Biochemist: The target is the RsbT co-antagonist protein RsbRD N-terminal domain-containing protein from Gammaproteobacteria.

Target sequence: MSDIHLVQINQLDKLRSAWQPAVEFLFGQPVPEANFTGFEVLEELAKPQVVLDEIQTYQYKIQIPARSFTNDVILLADVLQEMVKGLWPVESKDTETSALCEGVAIFGAITGIKQVFGDESVDSFLNALREQAFAYYDAFSYVAVLLADDPQAIKKLRDVQPFLYKLVKSDFETANVEVERKMKDILLLTFRG

Starting minibinder: MSLREFFRNPEARRRYIDEALDLFVELVEIAQEAEERPLTEEEVEEREEEVFRLMERIFGRGR

A model of the two together, with the target as the first chain:
């Protein structure tokens, strides 16, 4: 690990320490099995990601693209979205995720952008998503509708099924989260981003 | 208007986005305040209710 990556890892650790309580307040505690083992900064990575420890289930790292450090808005967004996904780490690289999972992760990121950088930065980030990554923008938009109607929805759902990617339609009724049938269908679609 | 037609209307979609983000920024601020000084569970609930009432007045949604 280079000296520049050590400085970057320290910055990431500080961001996580500052934001983890808020992430948990918004979306609930990590599944008790989840064990964050650190950040990595990768030069060739296109998108941030949660990666699993090869030996132990639910031990995970967060990998951040090196280029994210050139833009503070992107850096915050990358860290926050992966911290949200770290609340329910996937079991393997082959585990399918849903529009709901990806949408909640982006929603957490944009909440942070709004709070720290303000509405102009939110507008720019949303425009970039809409133009360059529409599937993420679309998933985020459905989650925004869900959370505008029931701000506790993610916590309620996770009380029933802590691993958000394992959610099924009947879990909405069990959790007392009232949404239209079509919305449940959309949120639970396999994400193809 | 169907849900699909709703999401084709940029102004309607943006209104839901703005409402949800405004609400969640206030929730972040509650969490940050709790990190600076301990709040009782009752105090957190009161602060959340204030945020929810404010959003209802601003965006006109019934509860």

All structures and binding effects discussed here are computed, not measured.

What does Phe24Leu do to the binder?

Structural biologist: Predicted affinity decreases sharply. Phe24, on binder helix 2, sits among target Leu26, Phe27, Phe107, Leu147 and Pro151. Leucine keeps most of these neighbours and reaches Thr111, but loses Leu147. Hydrophobicity alone seems insufficient, perhaps because a branched side chain fits less well than a flat ring. The starting design stays.

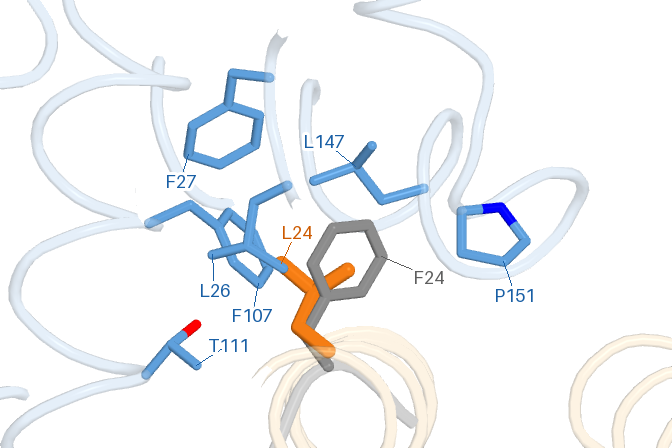
Phe24Leu, with the old side chain gray, the new one orange, and target residues including Phe107 and Leu147 blue. In every panel, a dashed line is a polar contact in that particular model; the description keeps to bonds found in a majority of the models.

Biochemist: What about Leu3Val + Gln32Phe + Pro38Gly?

Structural biologist: This mutant is favored by the calculation and becomes the best design so far. On helix 1, Val3 retains target Met183 and adds Lys182 and a backbone hydrogen bond to Glu180. On helix 2, Phe32 trades a hydrogen bond to target Gln115 for packing against Gln115 and Trp19. Loop position 38 has no steady target contact either way. No single substitution can take the credit.

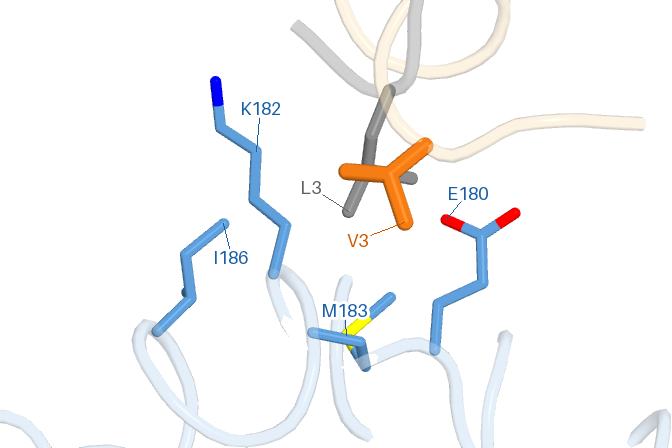
Leu3Val beside target Glu180, Lys182, Met183 and Ile186.

Biochemist: And adding Asp22Tyr + Leu27Trp + Glu35Met?

Structural biologist: The modelled interaction gets weaker, so these helix 2 substitutions are dropped. Tyr22 only grazes target Lys114, where aspartate forms a salt bridge. Trp27 keeps target Phe25 and Leu26 and adds Pro151, while position 35 stays against target Pro21. Losing the charge pair may outweigh the added packing.

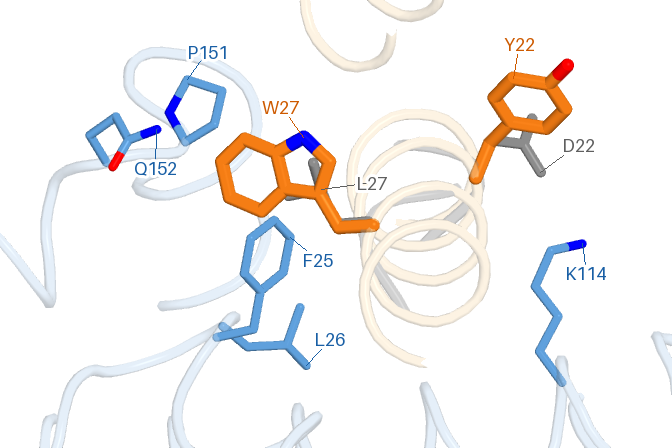
Leu27Trp and Asp22Tyr with target Phe25, Leu26, Lys114 and Pro151.

Biochemist: How does Phe24His fare?

Structural biologist: Predicted affinity is about the same, and Phe24 stays. Histidine loses target Leu26 and Phe27 but holds Phe107, Leu147 and Pro151. Set beside the leucine result, this suggests that a flat ring reaching Leu147 matters more than overall hydrophobicity.

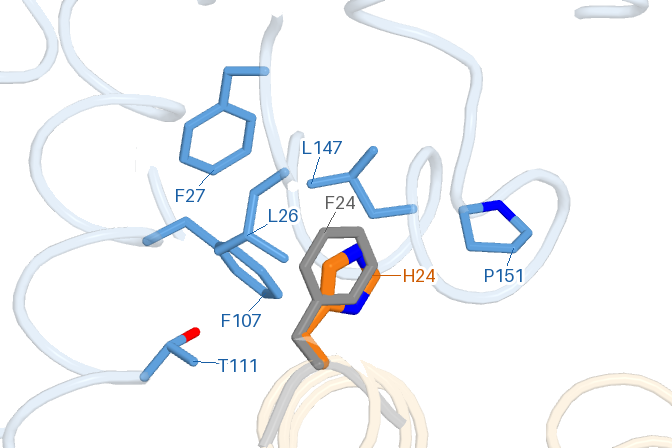
Phe24His amid target Leu26, Phe27, Phe107, Leu147 and Pro151.

Biochemist: What happens with Ala20Ser?

Structural biologist: The predicted effect is neutral, so the mutant is not adopted. Either side chain at this helix 2 position nestles against target Phe107, Ala144 and Ala148. There appears to be room for a hydroxyl, without a clear reward.

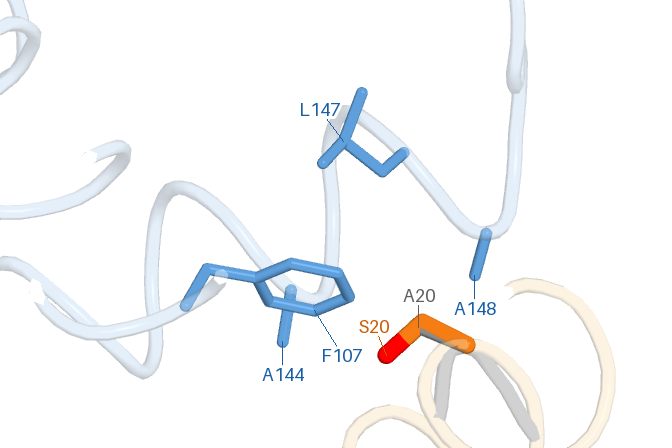
Ala20Ser facing target Phe107, Ala144, Leu147 and Ala148.

Biochemist: And Arg14Ile + Glu48Lys?

Structural biologist: The modelled interaction hardly changes, and neither is kept. Ile14, on helix 2, gives up the salt bridge to target Asp123. Lys48, on helix 3, still lies against target Phe25 but brings a positive charge near Lys155. Both look electrostatically costly, so the result suggests that these charges contribute little.

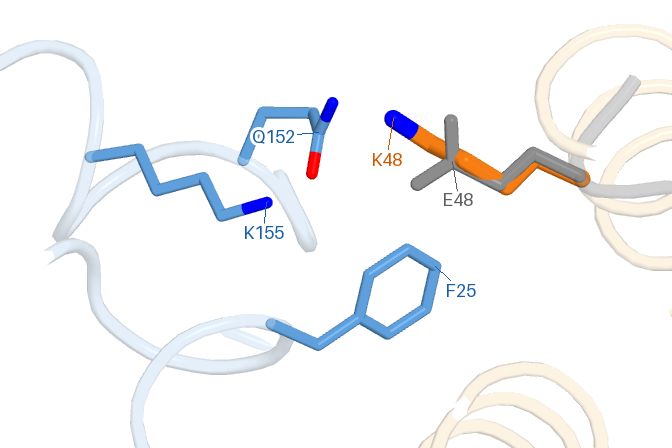
Glu48Lys near target Phe25, Gln152 and Lys155.

Biochemist: What does Phe52Ile give?

Structural biologist: No appreciable change in predicted affinity, so Phe52 remains. From helix 3, its ring touches target Pro151 and Gln152, while isoleucine keeps only Pro151. Binder Glu48 gains a salt bridge to target Lys155 and binder Phe6 loses some packing, so gains and losses may cancel.

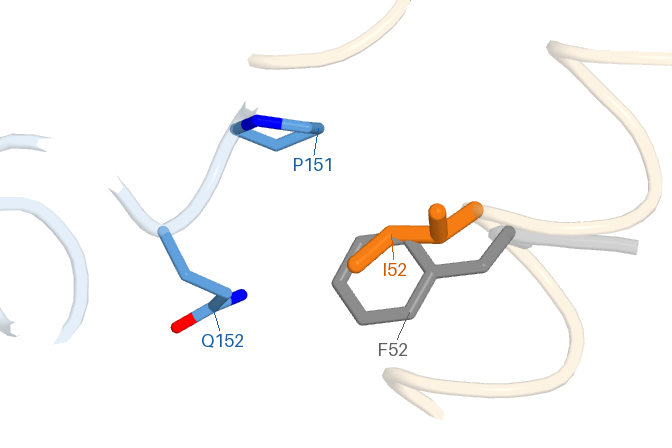
Phe52Ile beside target Pro151 and Gln152.

Biochemist: How about Glu19His + Ala20Ser?

Structural biologist: Predicted affinity increases, and both enter the best design so far. His19, on helix 2, rests on target Ala148, as glutamate does. Ser20 now adds target Leu147 and a hydrogen bond to the Ala144 backbone, and binder Ile17 also reaches Ala144. Since serine alone is neutral, the gain seems to need His19, by itself or in partnership.

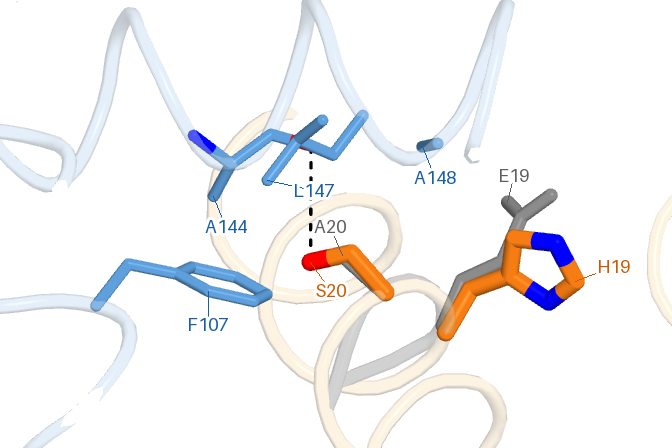
Ala20Ser and Glu19His with target Phe107, Ala144, Leu147 and Ala148.

Biochemist: What follows from the reversion Phe32Gln?

Structural biologist: The calculation has no real preference, and Phe32 stays. Glutamine gives up the ring's packing against target Trp19, Ala22 and Gln115 but restores the hydrogen bond to Gln115. Either chemistry seems acceptable, hinting that the earlier gain owes more to Val3 or Gly38.

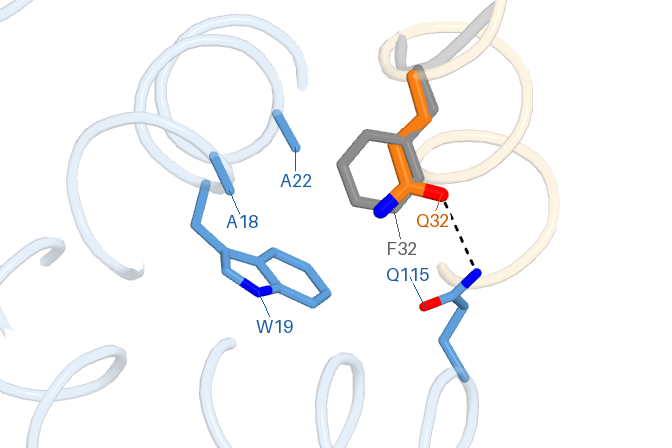
Phe32Gln near target Trp19, Ala22 and Gln115.

Biochemist: And Leu21Asp + Val44Lys?

Structural biologist: This mutant is strongly disfavored by the calculation and is discarded. Leu21, on helix 2, lies against target Phe107, Ile110 and Phe140, and Val44, on helix 3, meets target Phe25. The mutant cannot be placed reliably, so its contacts are unknown. Charges probably suit these surfaces poorly, since burying them strips away water without supplying a partner, but the two effects cannot be separated.

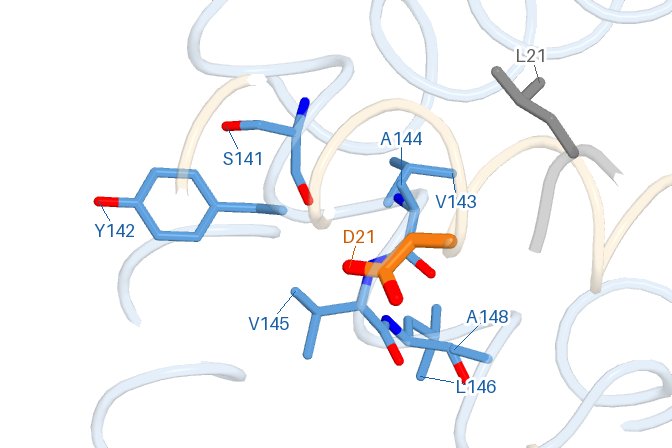
Leu21Asp, with the mutant laid onto the earlier design's pose, alongside target Ser141, Ala144, Val145 and Ala148.

Biochemist: What about Ser20Ala + Glu29Asp?

Structural biologist: Predicted affinity holds level, leaving the best design so far unchanged. Ala20 loses target Leu147 and the hydrogen bond to Ala144, while Asp29, on helix 2, preserves glutamate's hydrogen bond to target Gln115. The serine hydroxyl looks dispensable, which again points toward His19.

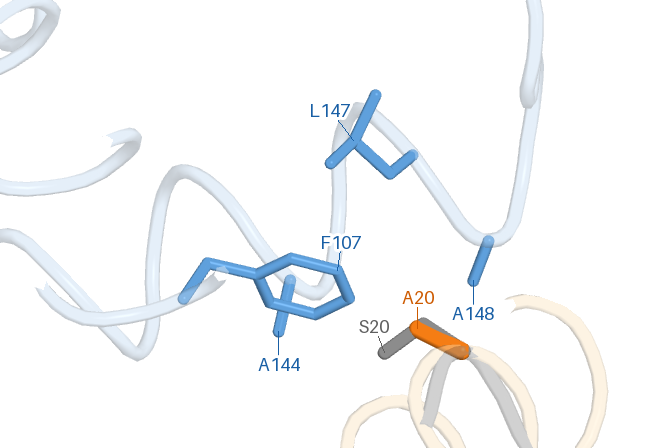
Ser20Ala beside target Phe107, Ala144, Leu147 and Ala148.

Biochemist: How does Phe7Pro + Arg13Lys + Arg14Lys compare?

Structural biologist: Its predicted effect is negligible, and it is not carried forward. On helix 1, Pro7 touches target Val145 in place of Tyr142. Position 13, on helix 2, only brushes the target either way, and Lys14 loses the salt bridge to target Asp123. A new one between binder Arg4 and target Asp149 may compensate.

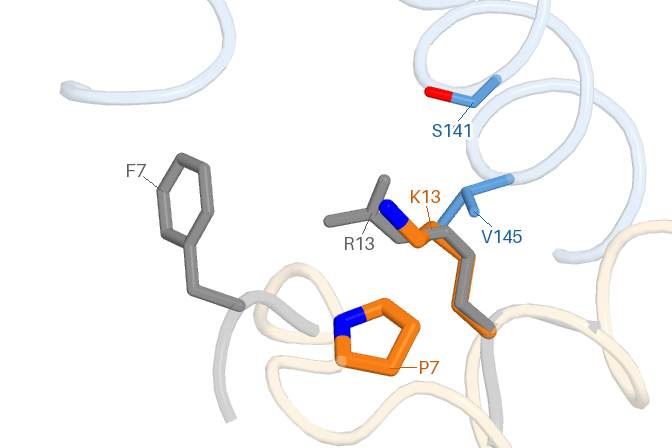
Phe7Pro and Arg13Lys near target Ser141 and Val145, with the old binder laid onto the new pose.

Biochemist: And Tyr16Asp + Leu21Phe?

Structural biologist: The modelled interaction is about as strong as before, so neither is retained. Asp16, on helix 2, keeps tyrosine's contacts with target Val145 and Ala148 but sits near the like-charged Asp149. Phe21 preserves leucine's hydrophobic partners and adds target Lys114. A larger nonpolar residue appears tolerable at 21, though opposing effects could be hidden.

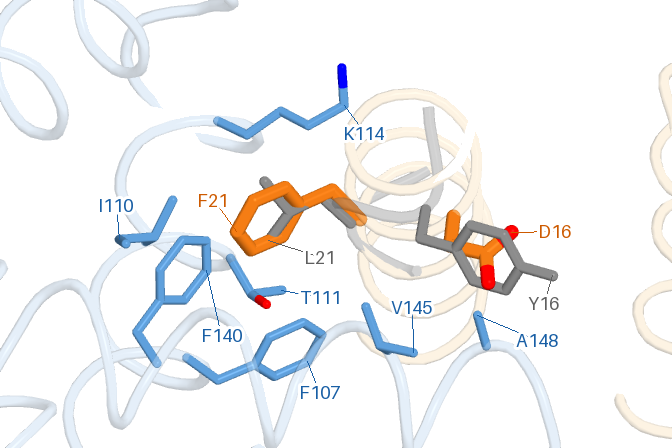
Leu21Phe and Tyr16Asp with target Phe107, Ile110, Lys114, Phe140, Val145 and Ala148.

Biochemist: What comes of Phe24Trp + Val28Tyr + Glu48Trp?

Structural biologist: The predicted effect is strongly negative, and the mutant is set aside. Trp24 keeps phenylalanine's neighbours and hydrogen-bonds to the target Leu147 backbone. Tyr28, on helix 2, exchanges target Gln115 for Ala22 and Thr111, and Trp48 adds target Pro151 and Gln152. However, binder Ile17, Ser20 and Leu23 lose their respective contacts with target Ala144, Ala148 and Pro151. The combined bulk may keep helix 2 from seating closely.

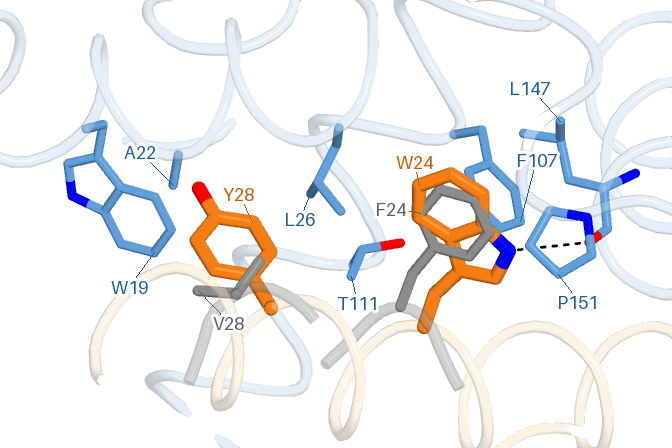
Phe24Trp and Val28Tyr among target Trp19, Leu26, Phe107, Thr111 and Leu147.

Biochemist: What about Ser20Phe + Phe24Met?

Structural biologist: Predicted affinity decreases steeply, so Ser20 and Phe24 stay. Phe20 loses both packing and hydrogen bonding with target Ala144, and Met24 retains only target Phe107. Binder Ile17 and Leu23 again lose contacts. Crowding at 20, removal of the ring at 24, or both could be responsible.

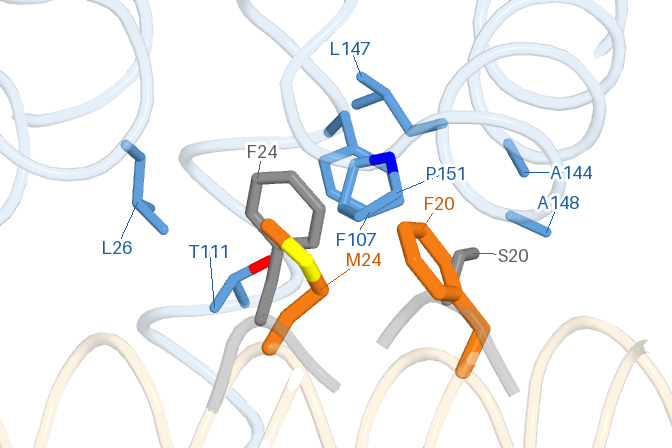
Ser20Phe and Phe24Met with target Leu26, Phe107, Ala144, Leu147 and Pro151.

Biochemist: How does Phe7Tyr do?

Structural biologist: The modelled interaction gets stronger, making this the best design so far. Tyr7 keeps the ring against target Tyr142 and adds a hydrogen bond to it. Gaining a polar link while preserving that aromatic packing plausibly explains the improvement.

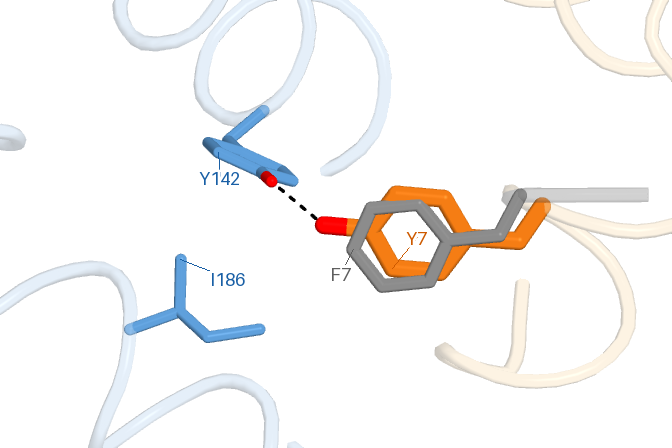
Phe7Tyr beside target Tyr142 and Ile186.

Biochemist: And His19Val?

Structural biologist: It is disfavored by the calculation, so His19 remains. Valine scarcely reaches target Ala148, and binder Met1 and Val3 lose contacts, although Tyr7 and Arg13 gain some. Valine's shorter reach or lower helix propensity may matter. The contacts do not explain histidine's apparent advantage over glutamate.

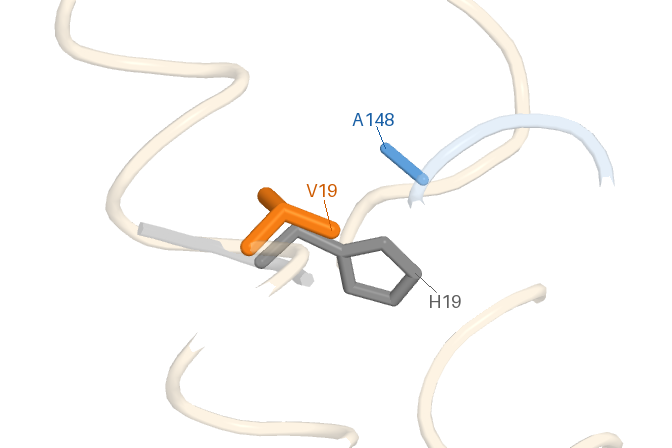
His19Val next to target Ala148.

Biochemist: What does Ser20Val + Phe52Ile do?

Structural biologist: The modelled interaction gets much weaker, and neither is kept. Val20 has serine's neighbours without its hydrogen bond, and Ile52 still meets target Pro151 and Gln152. Binder Ile17 loses target Ser141 and Ala144, and binder His19 loses target Ala148. Phe52Ile alone is neutral in an earlier design, so suspicion falls on Val20. Alanine is tolerated without the hydrogen bond, making valine's branched bulk the likelier cause.

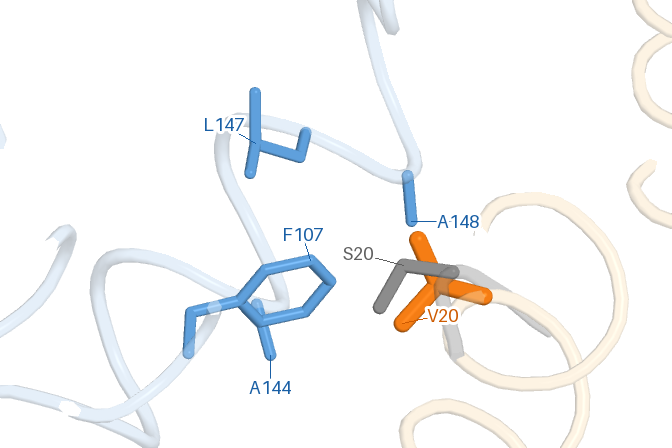
Ser20Val facing target Phe107, Ala144, Leu147 and Ala148.

Biochemist: Which design is best overall?

Structural biologist: The one carrying Leu3Val + Phe7Tyr + Glu19His + Ala20Ser + Gln32Phe + Pro38Gly. The calculation strongly favors it over the start, and its interface is confidently predicted.

Final sequence: MSVREFYRNPEARRRYIDHSLDLFVELVEIAFEAEERGLTEEEVEEREEEVFRLMERIFGRGR

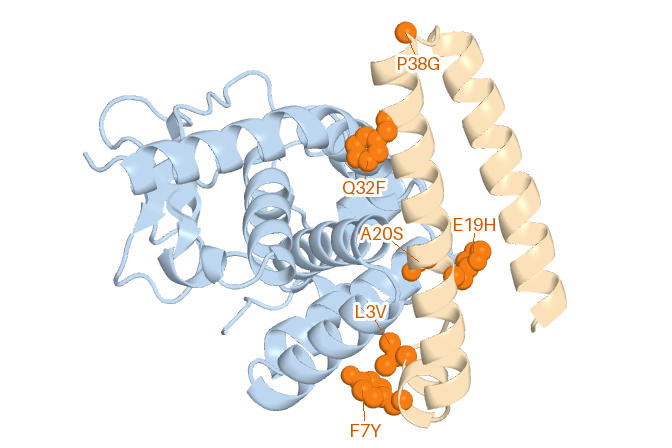
The whole final complex, with the target pale blue, the binder pale orange, and side chains that differ from the start as orange spheres.

Biochemist: So what does this target want from a binder?

Structural biologist: The predictions favor helix 2 seated closely on the hydrophobic surface around target Phe107, Ala144 and Leu147. On the binder, that means a small alanine or serine at 20, a nonpolar leucine or phenylalanine at 21, and a modest flat ring, phenylalanine or histidine, at 24. Histidine is preferred at 19, and the salt bridge from Asp22 to target Lys114 may be worth preserving.

On helix 1, they favor Tyr7 hydrogen-bonded to target Tyr142. Binder Val3 and the loop's Gly38 are supported only as part of a group, while positions 13, 14, 32 and 52 appear more permissive.

They disfavor leucine at 24 and valine at 19. With less certainty about individual substitutions, they also argue against valine or phenylalanine at 20, charges together at 21 and 44, and enlarging 24, 28 and 48 at once. Extra contacts seem to offer little when the central helix loses its close fit.